Swapping side chains on a nanobody against a deoR-type domain

The target is an HTH deoR-type domain-containing protein from Methanosarcinaceae, possibly just one domain of it: MQIIERSRDLNLRQADILKSLLKEPDRYFSIAEIKGKYNVAYDTARNDMQYLAELDYIEQVKRGRSYLYRYMGVNR

The starting binder is a nanobody: QVQLQESGGGLVQAGGSLRLSCAVSGSIVSSLDMDWYRQAPGKQRELVASLTRDGSTEYADSVKGRFTITRDNAKNTVYLQMNSLKPEDTAVYYCHAFEWLGEGGTYAYEYWGQGTQVTVSS

Predicted complex (target, then binder):
Amino acid sequence: MQIIERSRDLNLRQADILKSLLKEPDRYFSIAEIKGKYNVAYDTARNDMQYLAELDYIEQVKRGRSYLYRYMGVNR
Amino acid sequence: QVQLQESGGGLVQAGGSLRLSCAVSGSIVSSLDMDWYRQAPGKQRELVASLTRDGSTEYADSVKGRFTITRDNAKNTVYLQMNSLKPEDTAVYYCHAFEWLGEGGTYAYEYWGQGTQVTVSS
Repeated sequence: MQIIERSRDLNLRQADILKSLLKEPDRYFSIAEIKGKYNVAYDTARNDMQYLAELDYIEQVKRGRSYLYRYMGVNR
Repeated sequence: QVQLQESGGGLVQAGGSLRLSCAVSGSIVSSLDMDWYRQAPGKQRELVASLTRDGSTEYADSVKGRFTITRDNAKNTVYLQMNSLKPEDTAVYYCHAFEWLGEGGTYAYEYWGQGTQVTVSS
């Protein structure tokens, strides 16, 4: 399965973030929302989201001064 | 649920003008980031104009000085005034919105209208 093979490159938090976005593929998530959900520093959440976007698991979109992310999986 | 309905498209001669309308229901238009996109046959959909909820605007280089995006809060409607139209402006024009939600706007959803055809004859 694609998710299992790609999860070898992800820590547990990153894998859980990806599962969360997969469950709501039409929802755009902010770094602030992820920071709050996982109770991490802002830079930690930002690095997680940037890494997932670099691997093409999620799409990054800039709206004004905000960065948003949504699931970009195979069937998206 | 936000719904968007475009109108005002049609056939116009090069050099002419059209005003597109996007009626918004299910939310207050001033709380949304509103955009116009267009898609010509065989091409990818491209951003034409943006109006953020804070009032900032942005335009594609190909339309700057000719197109103007505005908002009428009383009518809950966004407009695209298109002047000095060229044949290359021929496309289906789509209204698009980002609805910001959550505490302090921490997430969003996007919505699309069905599109309105603009055809510019030479």

The site spans two stretches of the target. One runs from D26 through R27, Y28, F29 and S30 to helical A32 and E33. The other climbs a strand at K62 and R63, turns at G64 and R65, and returns through S66 and L68. The starting binder meets them mainly with CDR3, helped by CDR1. Residues are numbered sequentially along each chain.

All structures and binding effects here are computed predictions, not measurements. Each variant is compared with the reference, the best design so far, which is initially the starting binder.

1. Binder D33, in CDR1, grazes target R63, while Y107, in CDR3, lies against target R27 and E33. Does D33N+Y107F bind more tightly or more loosely than the reference? Far more loosely, by prediction, and with no reliable placement on the target. Losing a charge near the arginine or the tyrosine's hydroxyl could be responsible.

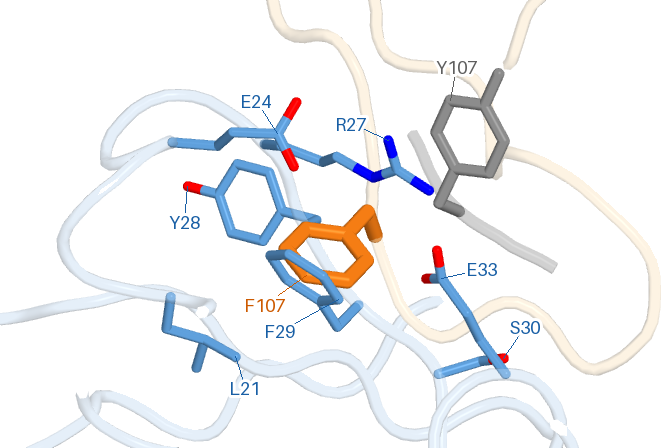
Y107F is overlaid on the earlier pose near R27, F29 and E33, with the old side chain gray, the new one orange and target residues blue. In every panel, a dashed line is a polar contact in that particular model; the discussion ignores those that don't recur across predictions.

2. Binder D35, in CDR1, forms a salt bridge with target R63. What happens to affinity when D35N+Y107F alters both it and the tyrosine beside target R27 and E33? Predicted affinity falls steeply, and the binding position becomes uncertain. Asparagine cannot make a salt bridge, though Y107F, shared with variant 1, may also contribute.

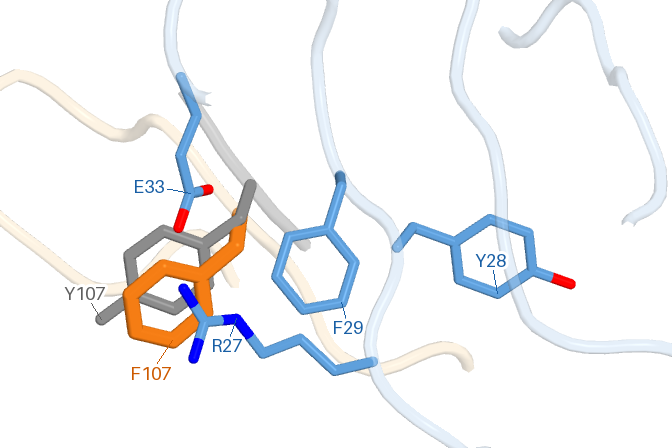
Y107F is shown with target R27, Y28, F29 and E33.

3. In CDR3, A108 hydrogen-bonds backbone to backbone with target Y28. Binder E110 rests on and hydrogen-bonds to the same tyrosine, and pairs with target R70. Does A108S+E110D strengthen binding? No, predicted binding gets much weaker, with no dependable pose. The shorter aspartate may fall short of its partners, or serine may disturb the backbone pairing.

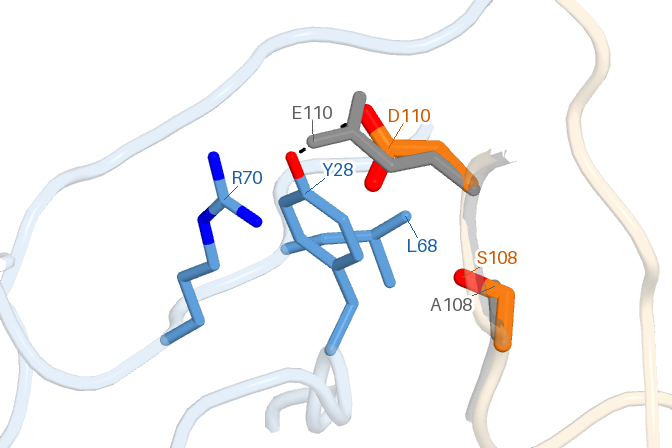
A108S+E110D is shown with target Y28, L68 and R70.

4. Binder T106, in CDR3, hydrogen-bonds through its backbone to target S30 and touches E33, while Y107 contacts R27 and E33. Would T106L+Y107W lose grip on the target? Yes, its predicted grip loosens greatly, and its placement is unclear. Two larger, more hydrophobic side chains may crowd this charged patch.

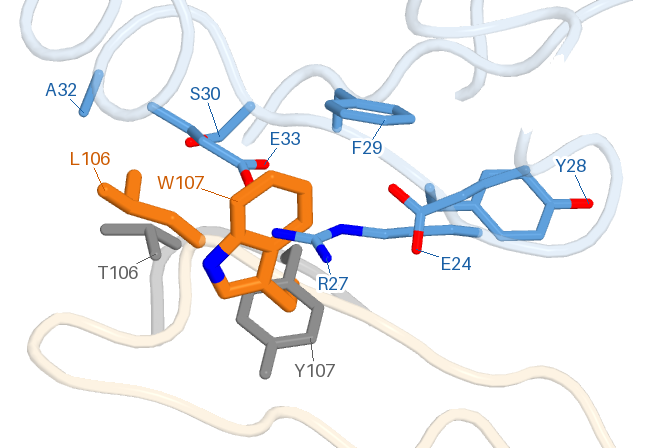
T106L+Y107W is overlaid on the earlier pose near target R27, S30, A32 and E33.

5. Binder Y107 lies against target R27 and E33, and its CDR3 neighbor Y109 against D26 and R27. Would Y107E+Y109Q make the complex more or less stable? Much less stable in the prediction, which settles on no clear arrangement. Both rings flanking R27 are gone, and target E33 may repel the new glutamate.

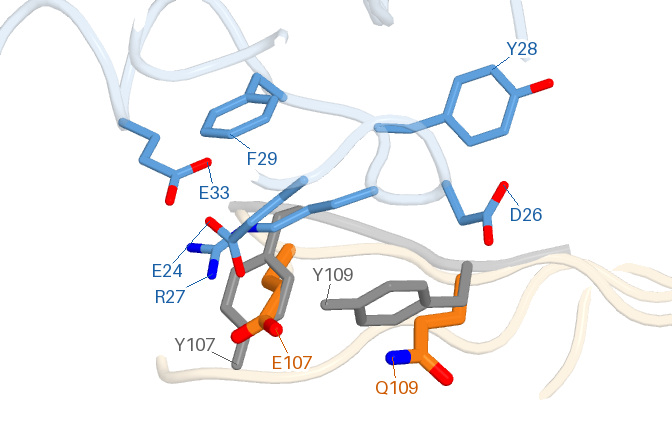
Y107E+Y109Q is overlaid on the earlier pose near target D26, R27 and E33.

6. Binder D35 pairs with target R63, and A108 with the backbone of target Y28. Does D35Q+A108E bind more tightly or more loosely? Much more loosely, as modelled, without a trustworthy pose. Glutamine gives up the charge pair, while glutamate may be too bulky where the backbones meet.

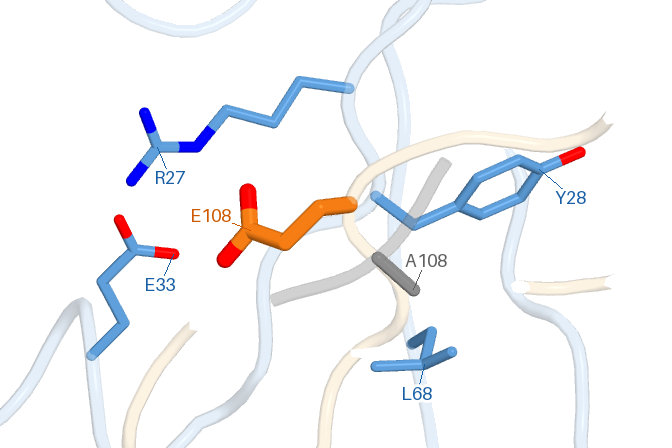
A108E is overlaid on the earlier pose near target R27, Y28, E33 and L68.

7. Binder T106 bonds to target S30 and sits against E33. What happens to affinity with T106V alone? Predicted affinity falls, and the pose is uncertain. Valine has nearly threonine's shape and can offer the same backbone bonds, so the missing hydroxyl, beside an acidic target residue, is the likely cause.

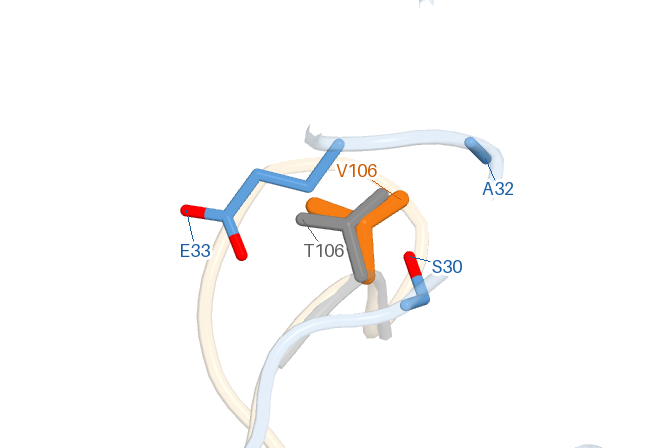
T106V is shown with target S30, A32 and E33.

8. Binder Y107 and Y109 both touch target R27, with E33 on one side and D26 on the other. Does Y107G+Y109D strengthen binding? No, computed binding is far weaker, and no convincing pose emerges. Glycine leaves no side chain for contact and may loosen the loop, while aspartate brings a like charge toward target D26.

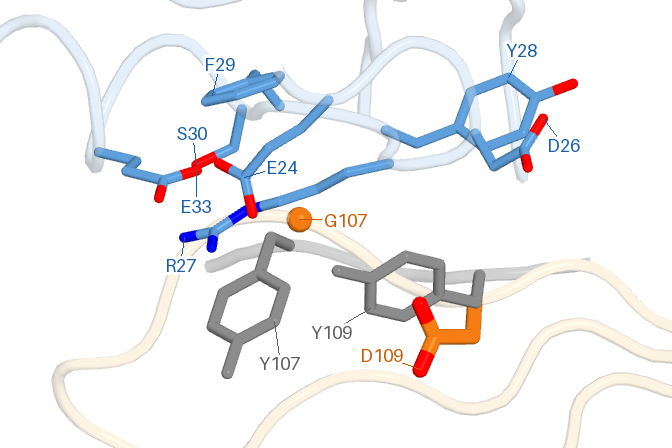
Y107G+Y109D is overlaid on the earlier pose near target D26, R27 and E33.

9. Binder I28 and M34, both in CDR1, make no lasting contact with the target. Would I28T+M34T lose grip? No, its predicted grip tightens, and it becomes the reference. Binder T28 still has no steady partner, T34 just brushes target R63, and binder F98 gains a contact with target V61. These small changes explain little, and either swap might act indirectly through loop shape.

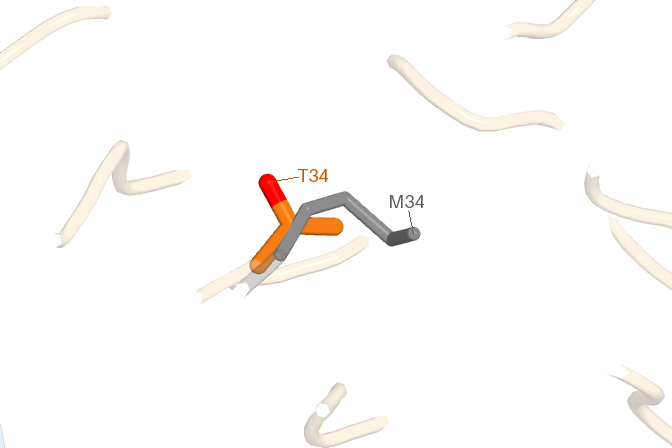
M34T is shown with no target residue close enough to draw.

10. Binder Y107 still lies against target R27 and E33. Would Y107W make the complex more or less stable? Less stable, by prediction. Tryptophan keeps the R27 contact but loses E33, although binder T106 gains a hydrogen bond to that glutamate. The larger ring probably fits the space less well.

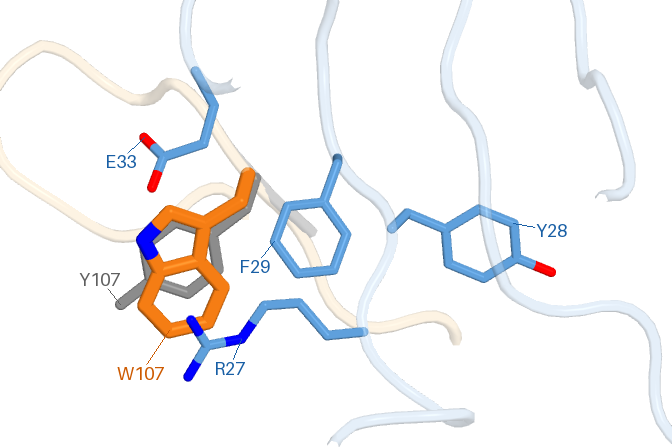
Y107W is shown with target R27, Y28, F29 and E33.

11. In CDR3, W100 now covers target S66 and L68, while Y109 meets D26 and R27. Does W100P+Y109R bind more tightly or more loosely? The prediction is far more loosely, with the placement in doubt. Proline removes a broad ring and constrains the backbone, and the new arginine may be repelled by target R27.

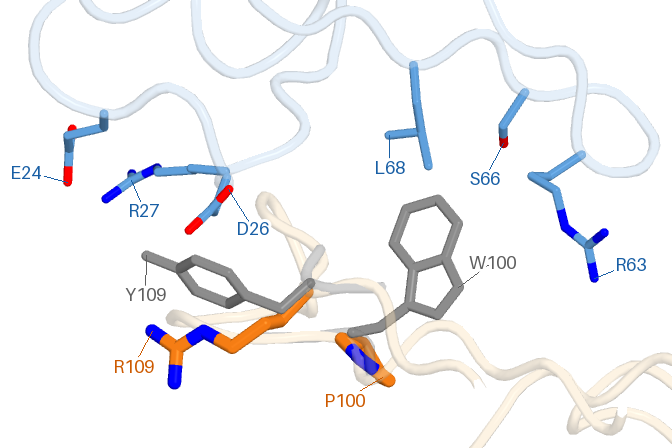
W100P+Y109R is overlaid on the earlier pose near target D26, R27, S66 and L68.

12. Binder F98, in CDR3, nestles among target Y28, V61, R63 and L68, and Y107 touches R27 and E33. What happens to affinity with F98L+Y107L? Predicted affinity drops sharply, leaving no reliable pose. Both stretches of the site lose an aromatic partner, and leucine at 107 offers nothing polar to its charged neighbors. The two effects cannot be separated here.

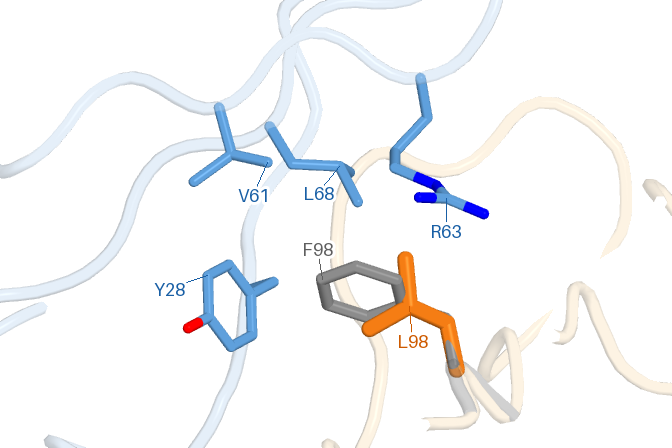
F98L is overlaid on the earlier pose near target Y28, V61, R63 and L68.

13. Binder F98 contacts target Y28, V61, R63 and L68, and Y109 contacts D26 and R27. Does F98L+Y109F strengthen binding? No, modelled binding gets much weaker, and the pose is unresolved. Position 109 keeps its ring but loses a hydroxyl that may suit this charged spot, though the smaller side chain at 98 could also matter.

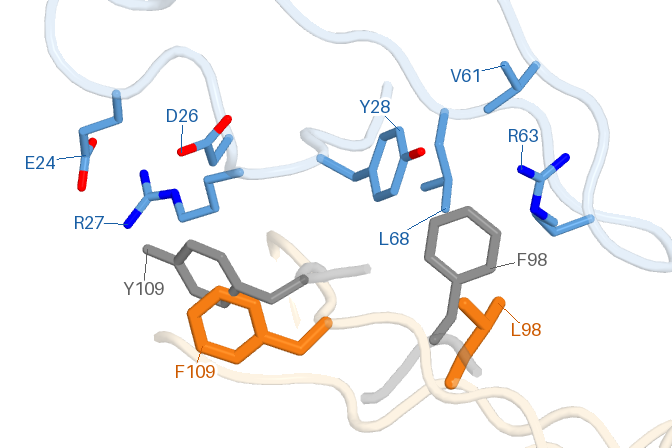
F98L+Y109F is shown with target D26, R27, Y28, V61, R63 and L68.

14. Binder T28 has no steady target contact, while F98 sits among target Y28, V61, R63 and L68. Would T28I+F98L, which restores the original isoleucine, lose grip? Yes, its predicted grip loosens. Leucine keeps only R63 and L68, and the binder shifts. Its Y37 and L47 reach target G64, and its S50 reaches R65. However, binder D33 and D35 lose their salt bridges to R63, and Y107 leaves target E33. The gains apparently do not cover the losses.

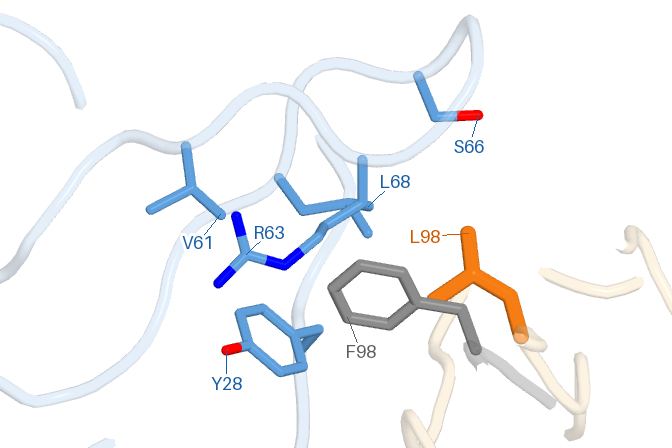
F98L is shown with target Y28, V61, R63, S66 and L68.

15. Binder Y109 rests against target D26 and R27. Would Y109H alone make the complex more or less stable? Far less stable, as computed, with no well-defined pose. Histidine is aromatic and polar too, so tyrosine's particular size and the reach of its hydroxyl probably matter here.

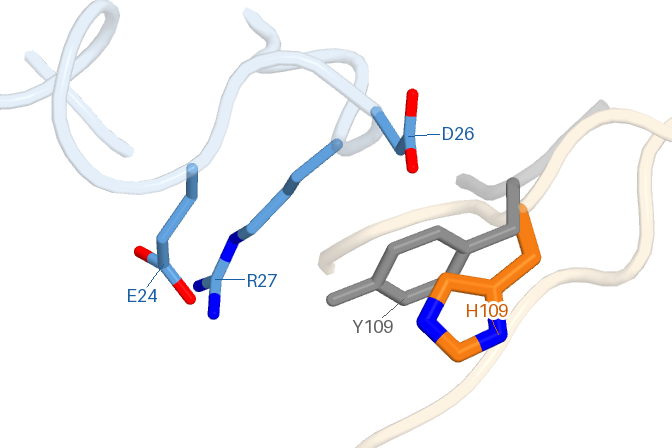
Y109H is overlaid on the earlier pose near target E24, D26 and R27.

16. Binder S50, in CDR2, only skims target R63. Does S50Q bind more tightly or more loosely? Neither; it is predicted to bind about as well, and the swap is not kept. The longer glutamine lies against R63, but that extra contact seems to add little.

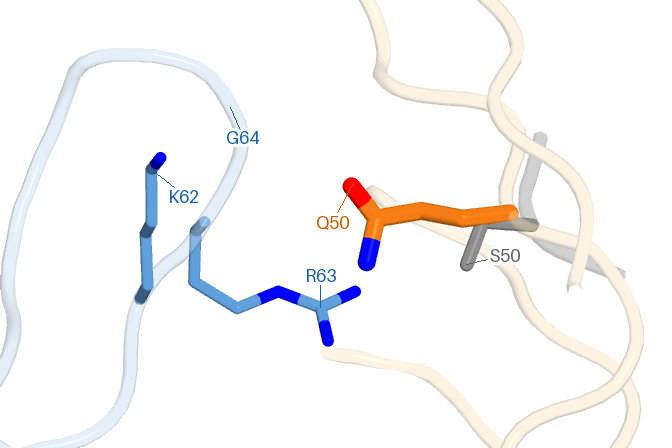
S50Q is shown with target K62, R63 and G64.

17. Binder T52, in CDR2, has no regular target partner, and F98 touches target Y28, V61, R63 and L68. What happens to affinity with T52Y+F98L? Predicted affinity rises, making this the reference. Y52 lies along target R65 and hydrogen-bonds to its backbone, while L98 keeps R63 and L68. The binder shifts, adding hydrogen bonds from its Y37 to the target's G64 backbone and from its S56 to R65. The D33 and D35 salt bridges to R63 go, as does Y107's contact with target E33, and binder R45 comes close to the like-charged R63. Variant 14 suffers similar losses, so the new hold on R65 plausibly compensates, although the two variants also differ at binder position 28.

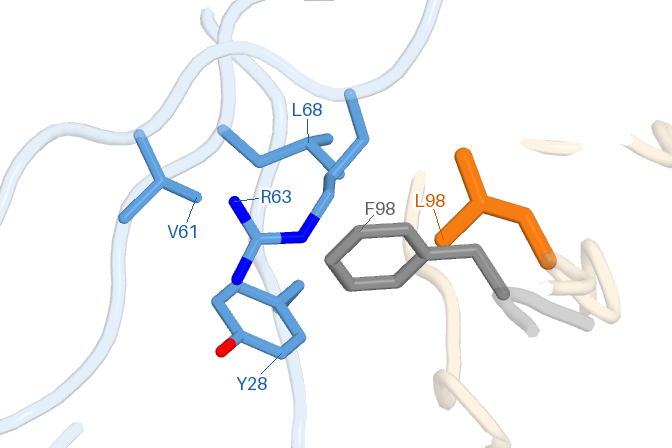
F98L is shown with target Y28, V61, R63 and L68.

18. Binder Y52 holds target R65, and H96, in CDR3, leans on target R63. Does Y52H+H96R strengthen binding? No, predicted binding weakens greatly, and the placement becomes unreliable. Histidine may be too short to reach the R65 backbone, and arginine at 96 would set one positive charge against another.

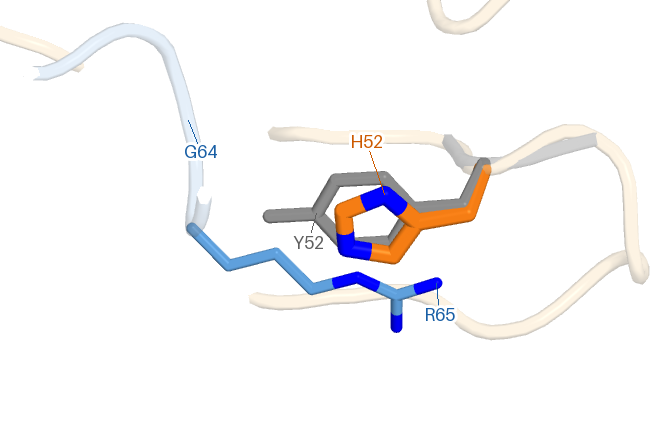
Y52H is overlaid on the earlier pose near target G64 and R65.

19. In the shifted pose, binder Y107 touches only target R27. Would Y107T lose grip? No, its predicted grip tightens greatly, and it becomes the reference. Threonine hydrogen-bonds to R27 and fits against target R27, F29 and E33. Binder Y109 gives up a hydrogen bond to R27, and binder R45 no longer sits close to target R63. A compact polar side chain probably lets the loop settle more snugly than a bulky ring does.

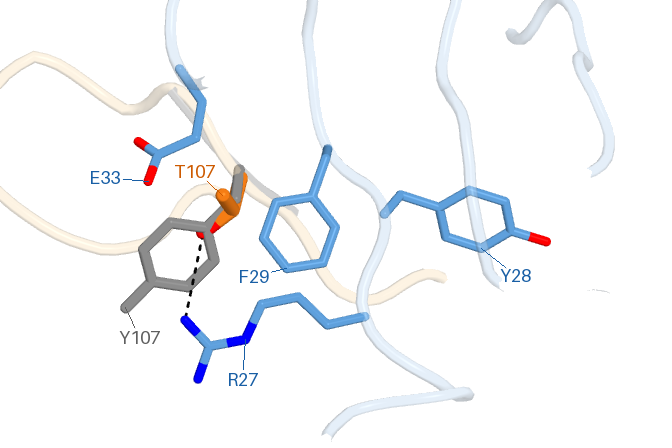
Y107T is shown with target R27, Y28, F29 and E33.

The best design is variant 19, carrying I28T+M34T+T52Y+F98L+Y107T. It is predicted to bind far better than the starting binder, with a confidently modelled interface: QVQLQESGGGLVQAGGSLRLSCAVSGSTVSSLDTDWYRQAPGKQRELVASLYRDGSTEYADSVKGRFTITRDNAKNTVYLQMNSLKPEDTAVYYCHALEWLGEGGTTAYEYWGQGTQVTVSS

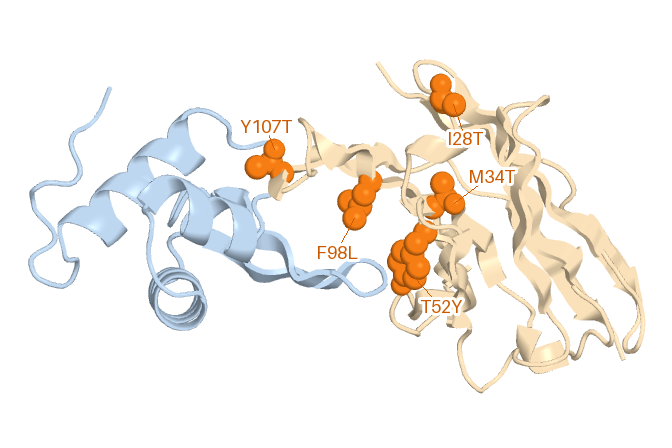
The whole final complex shows the target in pale blue, the binder in pale orange and the changed side chains as orange spheres.

Along the target's D26 to E33 stretch, the predictions favor a closely fitted CDR3. Binder T106 and A108 pair backbones with target S30 and Y28, and T106 also hydrogen-bonds to E33. Position 107 does best with a small hydroxyl-bearing side chain, at least in the shifted pose. Position 109 favors tyrosine against target D26 and R27. Binder E110 bonds to target Y28 and, in the final pose, forms a salt bridge with R63.

On the other stretch, the predictions favor hydrophobic cover for target R63 and L68, supplied by binder L98 and W100, with H96 and W112 also lining R63. Leucine at 98 appears in an improvement only alongside tyrosine at 52. The target's G64 and R65 turn suits hydrogen-bonding partners, here binder Y37, Y52 and S56, plus a salt bridge from D54 to R65.

The predictions argue against valine at 106, tryptophan at 107 and histidine at 109, each tested alone. With less certainty, since these swaps come in pairs, they also discourage other replacements of Y109, changes to A108 or E110, and new arginines facing the target's R27 or R63.